Scientist: The starting design is a 93-residue minibinder against a MerR family DNA-binding transcriptional regulator from Bacillota, possibly a single domain of it.

The target sequence is: MEIRKTKEEIFIVLYKVKEIADMAGVSVRTLHHYDKIGLLKPNEVNESGYRFYTLESLEKLQQILFFKELDFNLHEIKEMIEKSDFDRKEALKDQKKLLEKN

The starting binder is: SIRRLIRIMFRNMAHYLLLQLKRHGASDEAIDRMKNLIEKYRNMDDEDAEEAMREFIEIAKEVKDELPPEAKEKIERLIALGEALLEAGEEEQ

Backbone model:
């Protein structure tokens, strides 16, 4: 576990790939594969090539695993989560605009 | 909490069904019903999650027959998951 301070003085907790793998009950190889196919990308990769993830990444991984248990293939899971993430981000933008006008 | 899980799964499942309806050329009525459902709950919090999931299940049961068998079977699995999640939420109360 690693704690980083951003330029905005916000603290985020970063996990190495093995820590996330252990927490989710998957192999490091699985996480490397998900990165390769774009299903779950690390939040950052340092100069030495080490991958780091957040608790938001773990939440997304758990969603992926739920759908894997339902026999969805990885392509279907990627499309589903990407569309859901896009719509959520658009909704947050709309909510932010409403608050700014008030 | 169970309501947060329901909310997250609703968003994933609703978008999946909409994608399948569009991909397989379902009726405009079925597609519009799913679009309207997603819009209705775009800004929901955890308090709305159970009602959103109930509406998903209702619509999914009605529109799944417009999908080819393999896609329909996956929608049936999503329906069963939604029902199980709702049952789990009721037992917590």
């Amino acid at each position: 576990m690693e704690i980083r301070k951003t330029k905005e003085e916000i603290f985020i907790v970063l996990y190495k790939v093995k820590e996330i793998a252990d927490m989710a009950g998957v192999s490091v190889r699985t996480l490397h594969h998900y990165d390769k196919i774009g299903l779950l990308k690390p939040n950052e990769v340092n100069e030495s090539g080490y991958r780091f993830y957040t608790l938001e990444s773990l939440e997304k991984l758990q969603q992926i695993l739920f759908f894997k248990e339902l026999d969805f293939n990885l392509h279907e899971i990627k499309e589903m989560i990407e569309k859901s993430d896009f719509d959520r981000k658009e909704a947050l933008k709309d909510q932010k605009k409403l608050l700014e006008k008030n | 909490s169970i309501r947060r899980l329901i909310r997250i799964m609703f968003r994933n499942m609703a978008h999946y069904l909409l994608l399948q309806l569009k991909r397989h050329g379902a009726s405009d009525e079925a597609i519009d019903r799913m679009k309207n459902l997603i819009e209705k709950y775009r800004n929901m919090d955890d308090e709305d999650a159970e009602e959103a999931m109930r509406e998903f299940i209702e619509i999914a049961k009605e529109v799944k027959d417009e999908l080819p068998p393999e896609a329909k079977e996956k929608i049936e699995r999503l329906i069963a998951l939604g029902e199980a999640l709702l049952e789990a939420g009721e037992e917590e109360q």

How does it sit?

Colleague: Binder helix 1 lies across the target's helices, meeting hydrophobic Phe67, Phe72 and Met80 and polar Gln63 and Ser84. Helix 4 reaches the same phenylalanines and the target's acidic Asp71 and Glu76, while a binder loop meets Asp87, Ala91 and Asp94 of the target. These structures and all effects on binding are computed predictions, not measurements.

Scientist: Binder Tyr16, in helix 1, rests against target Phe72, Glu76 and Met80 and hydrogen-bonds to Glu76. Does Tyr16 to Phe weaken the interaction?

Colleague: No, the predicted interaction is essentially unaffected. The ring still meets Phe72 and Met80, so the hydroxyl's hydrogen bond seems dispensable. The start remains the working design, which changes only when a variant improves on it.

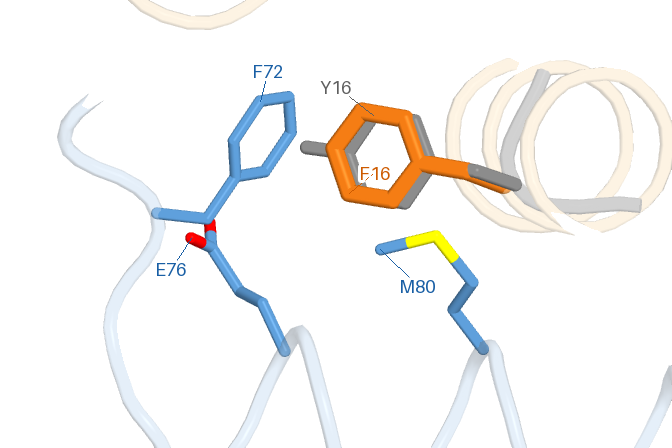
Binder Tyr16 to Phe, with the old side chain gray, the new one orange, and target Phe72, Glu76 and Met80 blue. The close-ups each come from a single predicted structure, whose polar contacts are dashed; some don't hold up in repeat predictions, and the text doesn't count them.

Scientist: Binder Arg11, also in helix 1, forms a salt bridge with target Asp87. Is binding lower or higher after Arg11 to Glu?

Colleague: Neither; predicted binding is essentially the same. Glutamate only grazes target Ser84 and Arg88, and binder Tyr16 loses its hydrogen bond. The original salt bridge apparently contributes little.

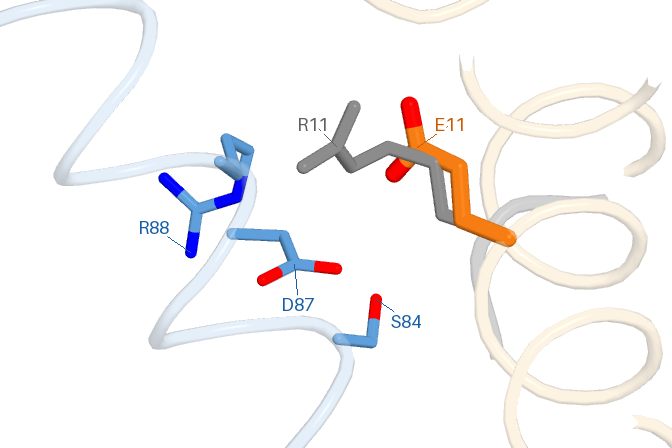
Binder Arg11 to Glu, with target Ser84, Asp87 and Arg88.

Scientist: In helix 4, binder Leu78 sits against target Phe67 and Phe72. Does the Leu78 to Met variant gain or lose affinity?

Colleague: It loses predicted affinity, so leucine stays. No reliable bound arrangement emerges to show why, though branched leucine may fit those rings better than flexible methionine.

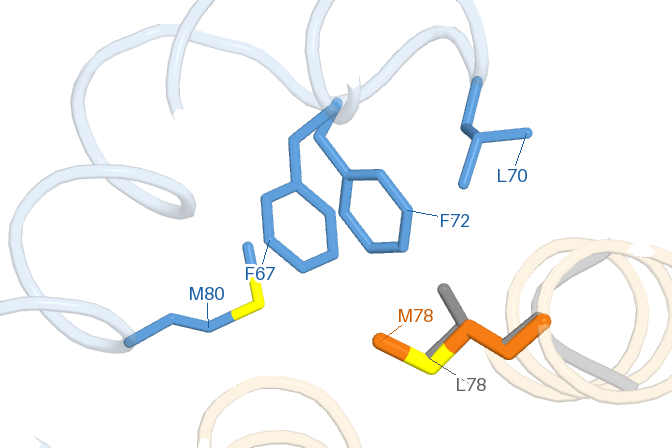
Binder Leu78 to Met, with target Phe67, Leu70, Phe72 and Met80.

Scientist: Judge the variant combining Arg11 to Leu with Leu81 to Phe. The arginine pairs with target Asp87, and Leu81, in binder helix 4, just brushes target Leu70. Does binding drop?

Colleague: No, predicted binding climbs, and both substitutions enter the working design. Binder Phe81 lies against target Phe66 and Leu70, while binder Leu11 scarcely reaches target Ser84. The larger ring plausibly covers more hydrophobic surface, but neither substitution is tested alone.

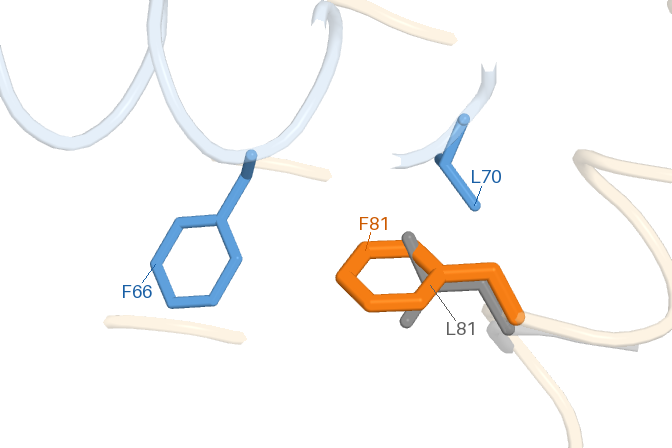
Binder Leu81 to Phe, with target Phe66 and Leu70.

Scientist: Binder loop residue Asn43 now skims target Ala91, Leu92 and Gln95. Lys74, in binder helix 4, lies along target Phe72 and Glu76, forming a salt bridge with the latter. After Asn43 to Val and Lys74 to Glu, does the binder attach better?

Colleague: No, it is predicted to attach far less well, and its placement becomes uncertain. Putting a negative charge beside Glu76 is a likely problem, although valine may share the blame.

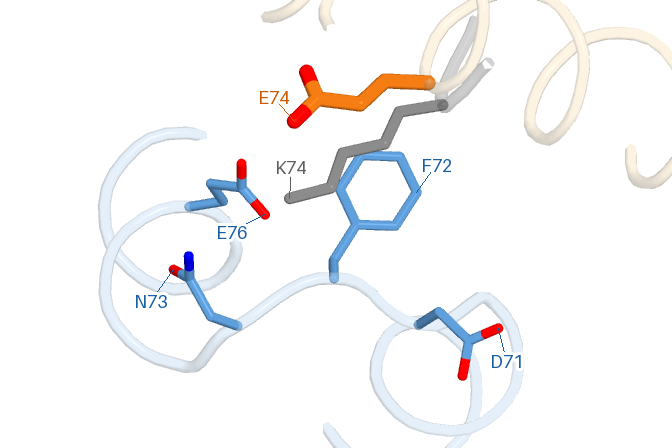
Binder Lys74 to Glu, with target Asp71, Phe72, Asn73 and Glu76.

Scientist: In binder helix 1, Arg4 pairs with target Glu59, and Ile8 touches target Gln63. How would you describe the impact of Arg4 to Glu with Ile8 to Glu?

Colleague: Negligible, most likely, going by the prediction. Binder Glu4 faces the like charge of Glu59, but Glu8 keeps the Gln63 contact and forms a salt bridge with target Arg88. Binder Met9 and Arg42 also gain contacts with target Gln63 and Glu90, respectively. Gains and losses may cancel, and neither substitution is kept.

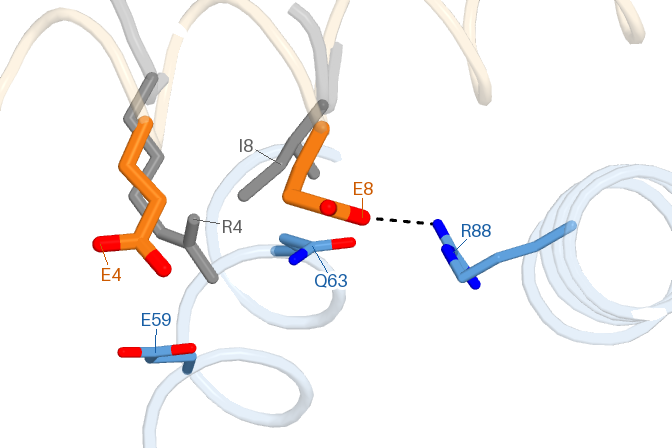
Binder Arg4 to Glu and Ile8 to Glu, with target Glu59, Gln63 and Arg88.

Scientist: Binder Asp48, in helix 3, has no lasting contact with the target. Does Asp48 to Glu weaken the interaction?

Colleague: No, the modelled interaction is essentially unaffected. Glutamate makes no lasting contact either, which probably explains why.

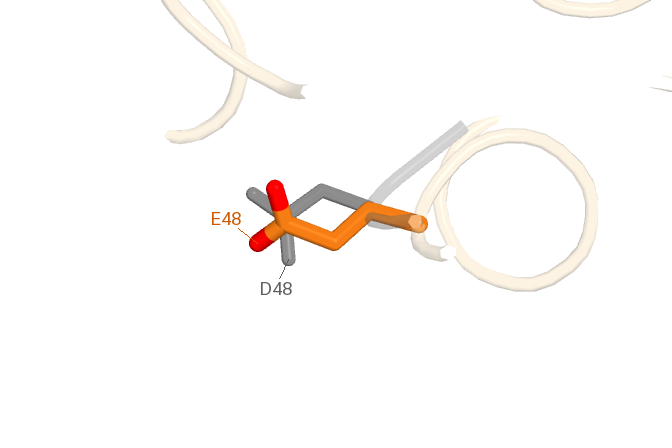
Binder Asp48 to Glu, with no target residue near enough to draw.

Scientist: Binder Met13, in helix 1, presses against target Phe67. Is binding lower or higher after Met13 to Gln?

Colleague: Much lower in the prediction, with no dependable bound structure. The side chains are similar in size, so I infer that a polar amide is a poor replacement for hydrophobic methionine beside that ring.

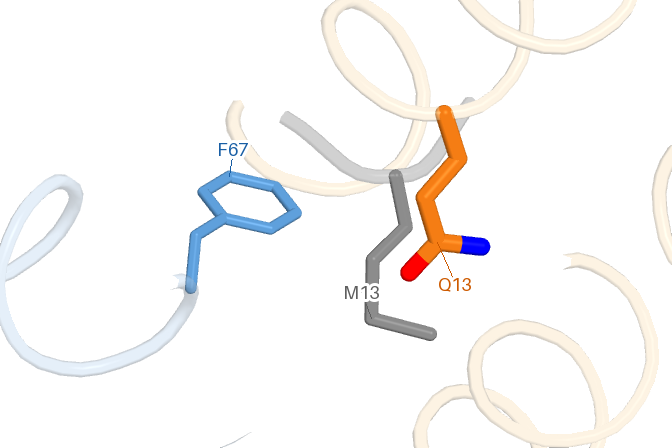
Binder Met13 to Gln, with target Phe67.

Scientist: On binder helix 4, Arg77 forms a salt bridge with target Asp71, and Phe81 covers target Phe66 and Leu70. Does the variant with Arg77 to Val and Phe81 to Ile gain or lose affinity?

Colleague: It loses a great deal of predicted affinity. The new contacts cannot be assigned with confidence. Removing the charge, removing the ring, or placing two beta-branched residues in a helix could each contribute.

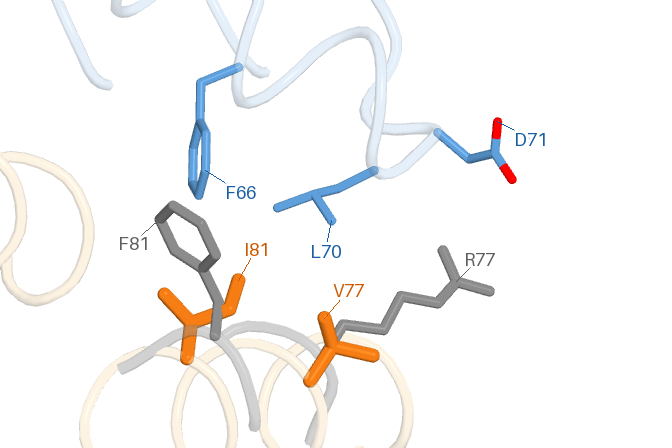
Binder Arg77 to Val and Phe81 to Ile, with target Phe66, Leu70 and Asp71.

Scientist: In helix 1, binder Asn12 hydrogen-bonds to target Gln63 and Ser84 and touches Phe67 and Met80. Binder His15 meets target Lys83, Ser84 and Asp87. Judge Asn12 to Leu with His15 to Tyr: does binding drop?

Colleague: Yes, predicted binding drops. Leucine adds contact with target Ile81 but loses both hydrogen bonds. Tyrosine keeps histidine's neighbours and hydrogen-bonds to Asp87, while binder Arg42 leaves target Ala91. The lost bonds may outweigh the gains, though this pair cannot separate the effects.

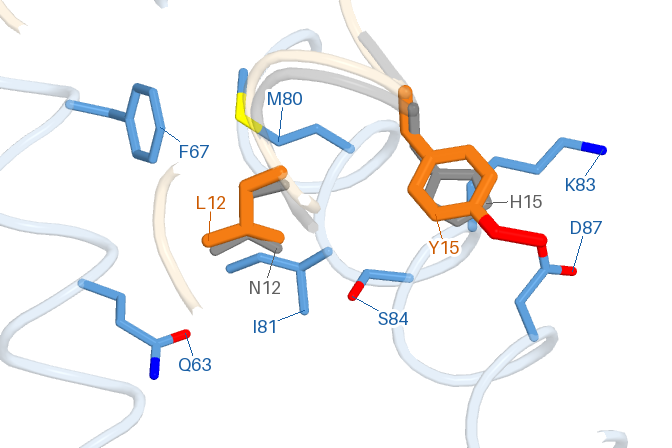
Binder Asn12 to Leu and His15 to Tyr, with target Gln63, Phe67, Met80, Ile81, Lys83, Ser84 and Asp87.

Scientist: Binder loop residue Arg42 touches target Asp87 and Ala91, with salt bridges to Asp87 and Asp94. Does the binder attach better after Arg42 to Tyr?

Colleague: No, it is expected to attach less well. Tyrosine only rests against Asp87. A neutral ring cannot replace the salt bridges to this acidic patch, which is the likely cost.

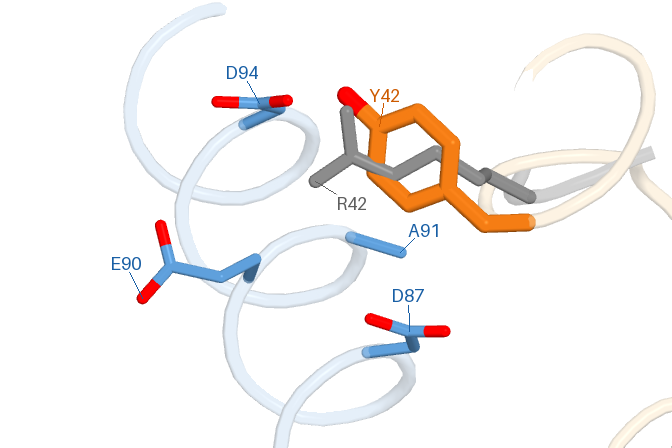
Binder Arg42 to Tyr, with target Asp87, Glu90, Ala91 and Asp94.

Scientist: The working design still has Asn12, bonded to target Gln63 and Ser84 beside Phe67 and Met80. How would you describe the impact of Asn12 to Arg?

Colleague: Strongly positive, by the prediction, and it joins the working design. Arginine keeps those contacts, touches target Ile81 and hydrogen-bonds to its backbone, and forms a salt bridge with target Asp85. Its long stem seems to suit the hydrophobic surface while its tip reaches polar partners. Elsewhere, binder Met9 meets target Gln63, and binder Arg42 gains a backbone hydrogen bond to target Arg88, though binder Arg7 now sits near that like charge.

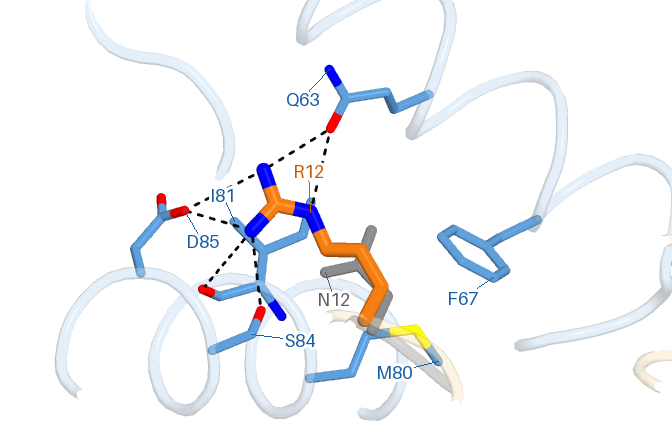
Binder Asn12 to Arg, with target Gln63, Phe67, Met80, Ile81, Ser84 and Asp85.

Scientist: Binder Arg4 pairs with target Glu59, while binder Arg77 pairs with target Asp71 and hydrogen-bonds to the backbone of Leu70. Does Arg4 to His with Arg77 to Gln weaken the interaction?

Colleague: Yes, it greatly weakens the predicted interaction. Histidine hardly reaches Glu59, and glutamine merely leans on Leu70. Since an earlier variant tolerates losing Arg4, I suspect position 77, but neither substitution is isolated.

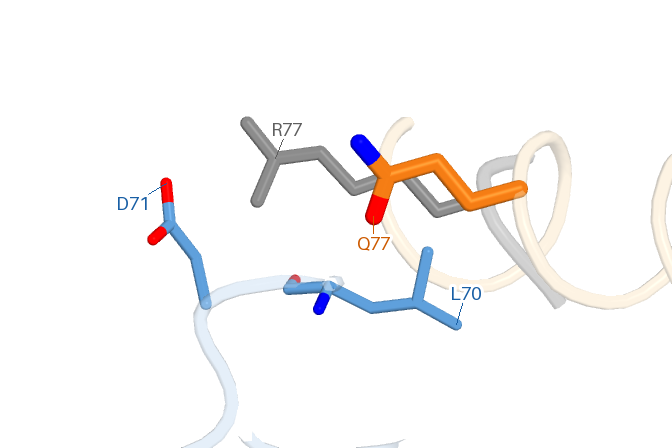
Binder Arg77 to Gln, with target Leu70 and Asp71.

Scientist: Binder Lys74 touches target Phe72 and pairs with Glu76. Is binding lower or higher after Lys74 to Asn alone?

Colleague: Far lower, as modelled. Asparagine still touches Phe72, but the salt bridge disappears. So do binder Arg77's bridge to target Asp71 and binder Asn43's contact with target Ala91. Lysine's reach and charge probably help seat helix 4 against this acidic edge.

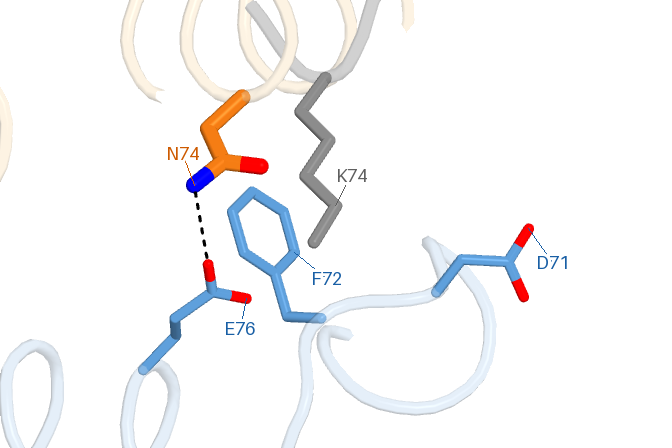
Binder Lys74 to Asn, with target Asp71, Phe72 and Glu76.

Scientist: In helix 1, binder Met9 contacts target Gln63 and Phe67, and binder Arg4 still pairs with target Glu59. Does the variant with Arg4 to Lys and Met9 to Gln gain or lose affinity?

Colleague: It loses predicted affinity heavily. Lysine only grazes Glu59, while glutamine keeps methionine's neighbours. Binder Leu5 and Ile8 come away from target Phe66 and Gln63, though binder Arg7 gains contact with target Arg88, and binder Leu11 and Arg12 press closer to target Ser84. A polar group beside Phe67 may unsettle the helix, but lysine could contribute too.

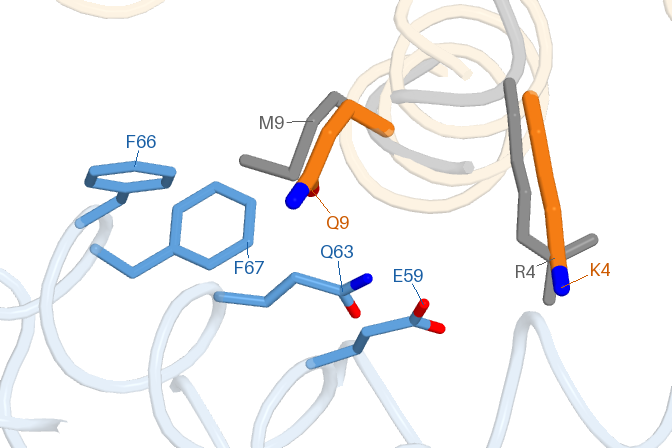
Binder Arg4 to Lys and Met9 to Gln, with target Glu59, Gln63, Phe66 and Phe67.

Scientist: Binder Leu19, in helix 1, touches target Glu79, while binder Ile75, in helix 4, has no consistent target contact. Judge Leu19 to Met with Ile75 to Val: does binding drop?

Colleague: No, computed binding climbs, and the working design takes both. Methionine extends across target Glu79, Met80 and Lys83, while valine stays out of steady contact. The broader packing is a plausible cause, although an indirect effect of valine remains possible.

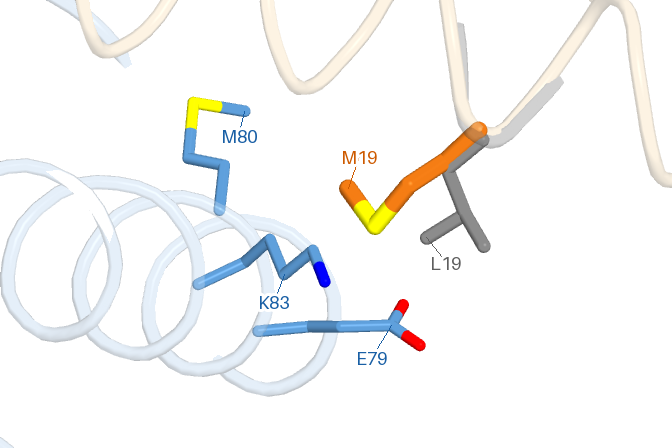
Binder Leu19 to Met, with target Glu79, Met80 and Lys83.

Scientist: Binder Arg12 hydrogen-bonds to target Gln63 and Ser84, pairs with Asp85, and lies over Phe67, Met80 and Ile81. Does the binder attach better after Arg12 to Leu?

Colleague: No, it is predicted to attach far less well, so arginine stays. Leucine retains the hydrophobic contacts but loses the hydrogen bonds and salt bridge. Binder Met9 gains target Phe66, and binder Arg7 no longer crowds target Arg88, but the backbone bonds from binder Arg42 and Met44 to Arg88 vanish. Packing alone seems insufficient here, which fits both variants carrying Leu12.

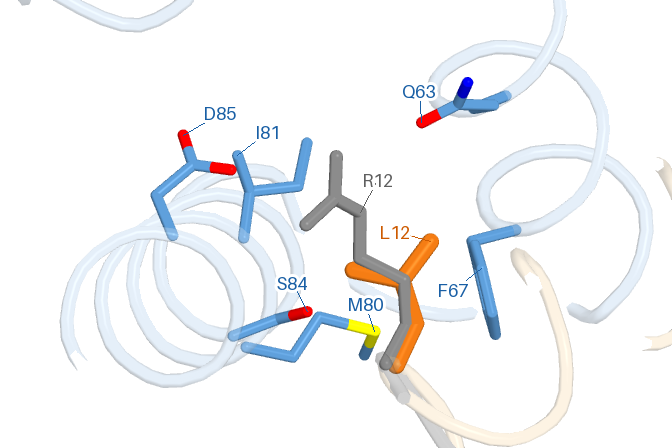
Binder Arg12 to Leu, with target Gln63, Phe67, Met80, Ile81, Ser84 and Asp85.

Scientist: Which design comes out best overall?

Colleague: The one carrying Arg11 to Leu, Asn12 to Arg, Leu19 to Met, Ile75 to Val and Leu81 to Phe. Its predicted binding is far better than the starting design's, and its interface is modelled with confidence.

Its sequence is: SIRRLIRIMFLRMAHYLLMQLKRHGASDEAIDRMKNLIEKYRNMDDEDAEEAMREFIEIAKEVKDELPPEAKEKVERLIAFGEALLEAGEEEQ

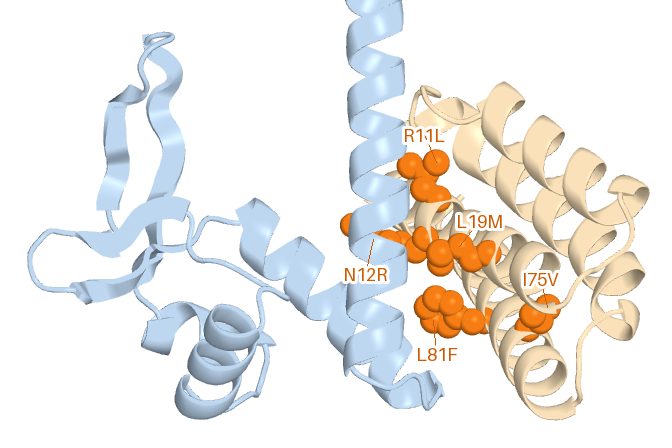
The whole final complex, with the target pale blue, the binder pale orange, and side chains that differ from the start as orange spheres.

Scientist: What does this target want from a binder?

Colleague: The predictions favor a hydrophobic centre, with binder Met9, Met13 and Leu78 around target Phe67 and Phe72. They also favor an aromatic ring at binder position 81 and methionine at 19, though each comes with a second substitution. The clearest gain is binder Arg12, which combines packing with hydrogen bonds and a salt bridge to target Asp85.

Around that centre, they favor long, positive binder side chains facing target acids: Lys74 at Glu76, Arg42 at Asp87 and probably Arg77 at Asp71. Binder positions 11 and 48 and the hydroxyl of Tyr16 look more forgiving. They argue against polar residues at binder position 13 and probably 9, methionine at 78, a purely hydrophobic side chain at 12, and giving up the positive charge at 42, 74 or, most likely, 77.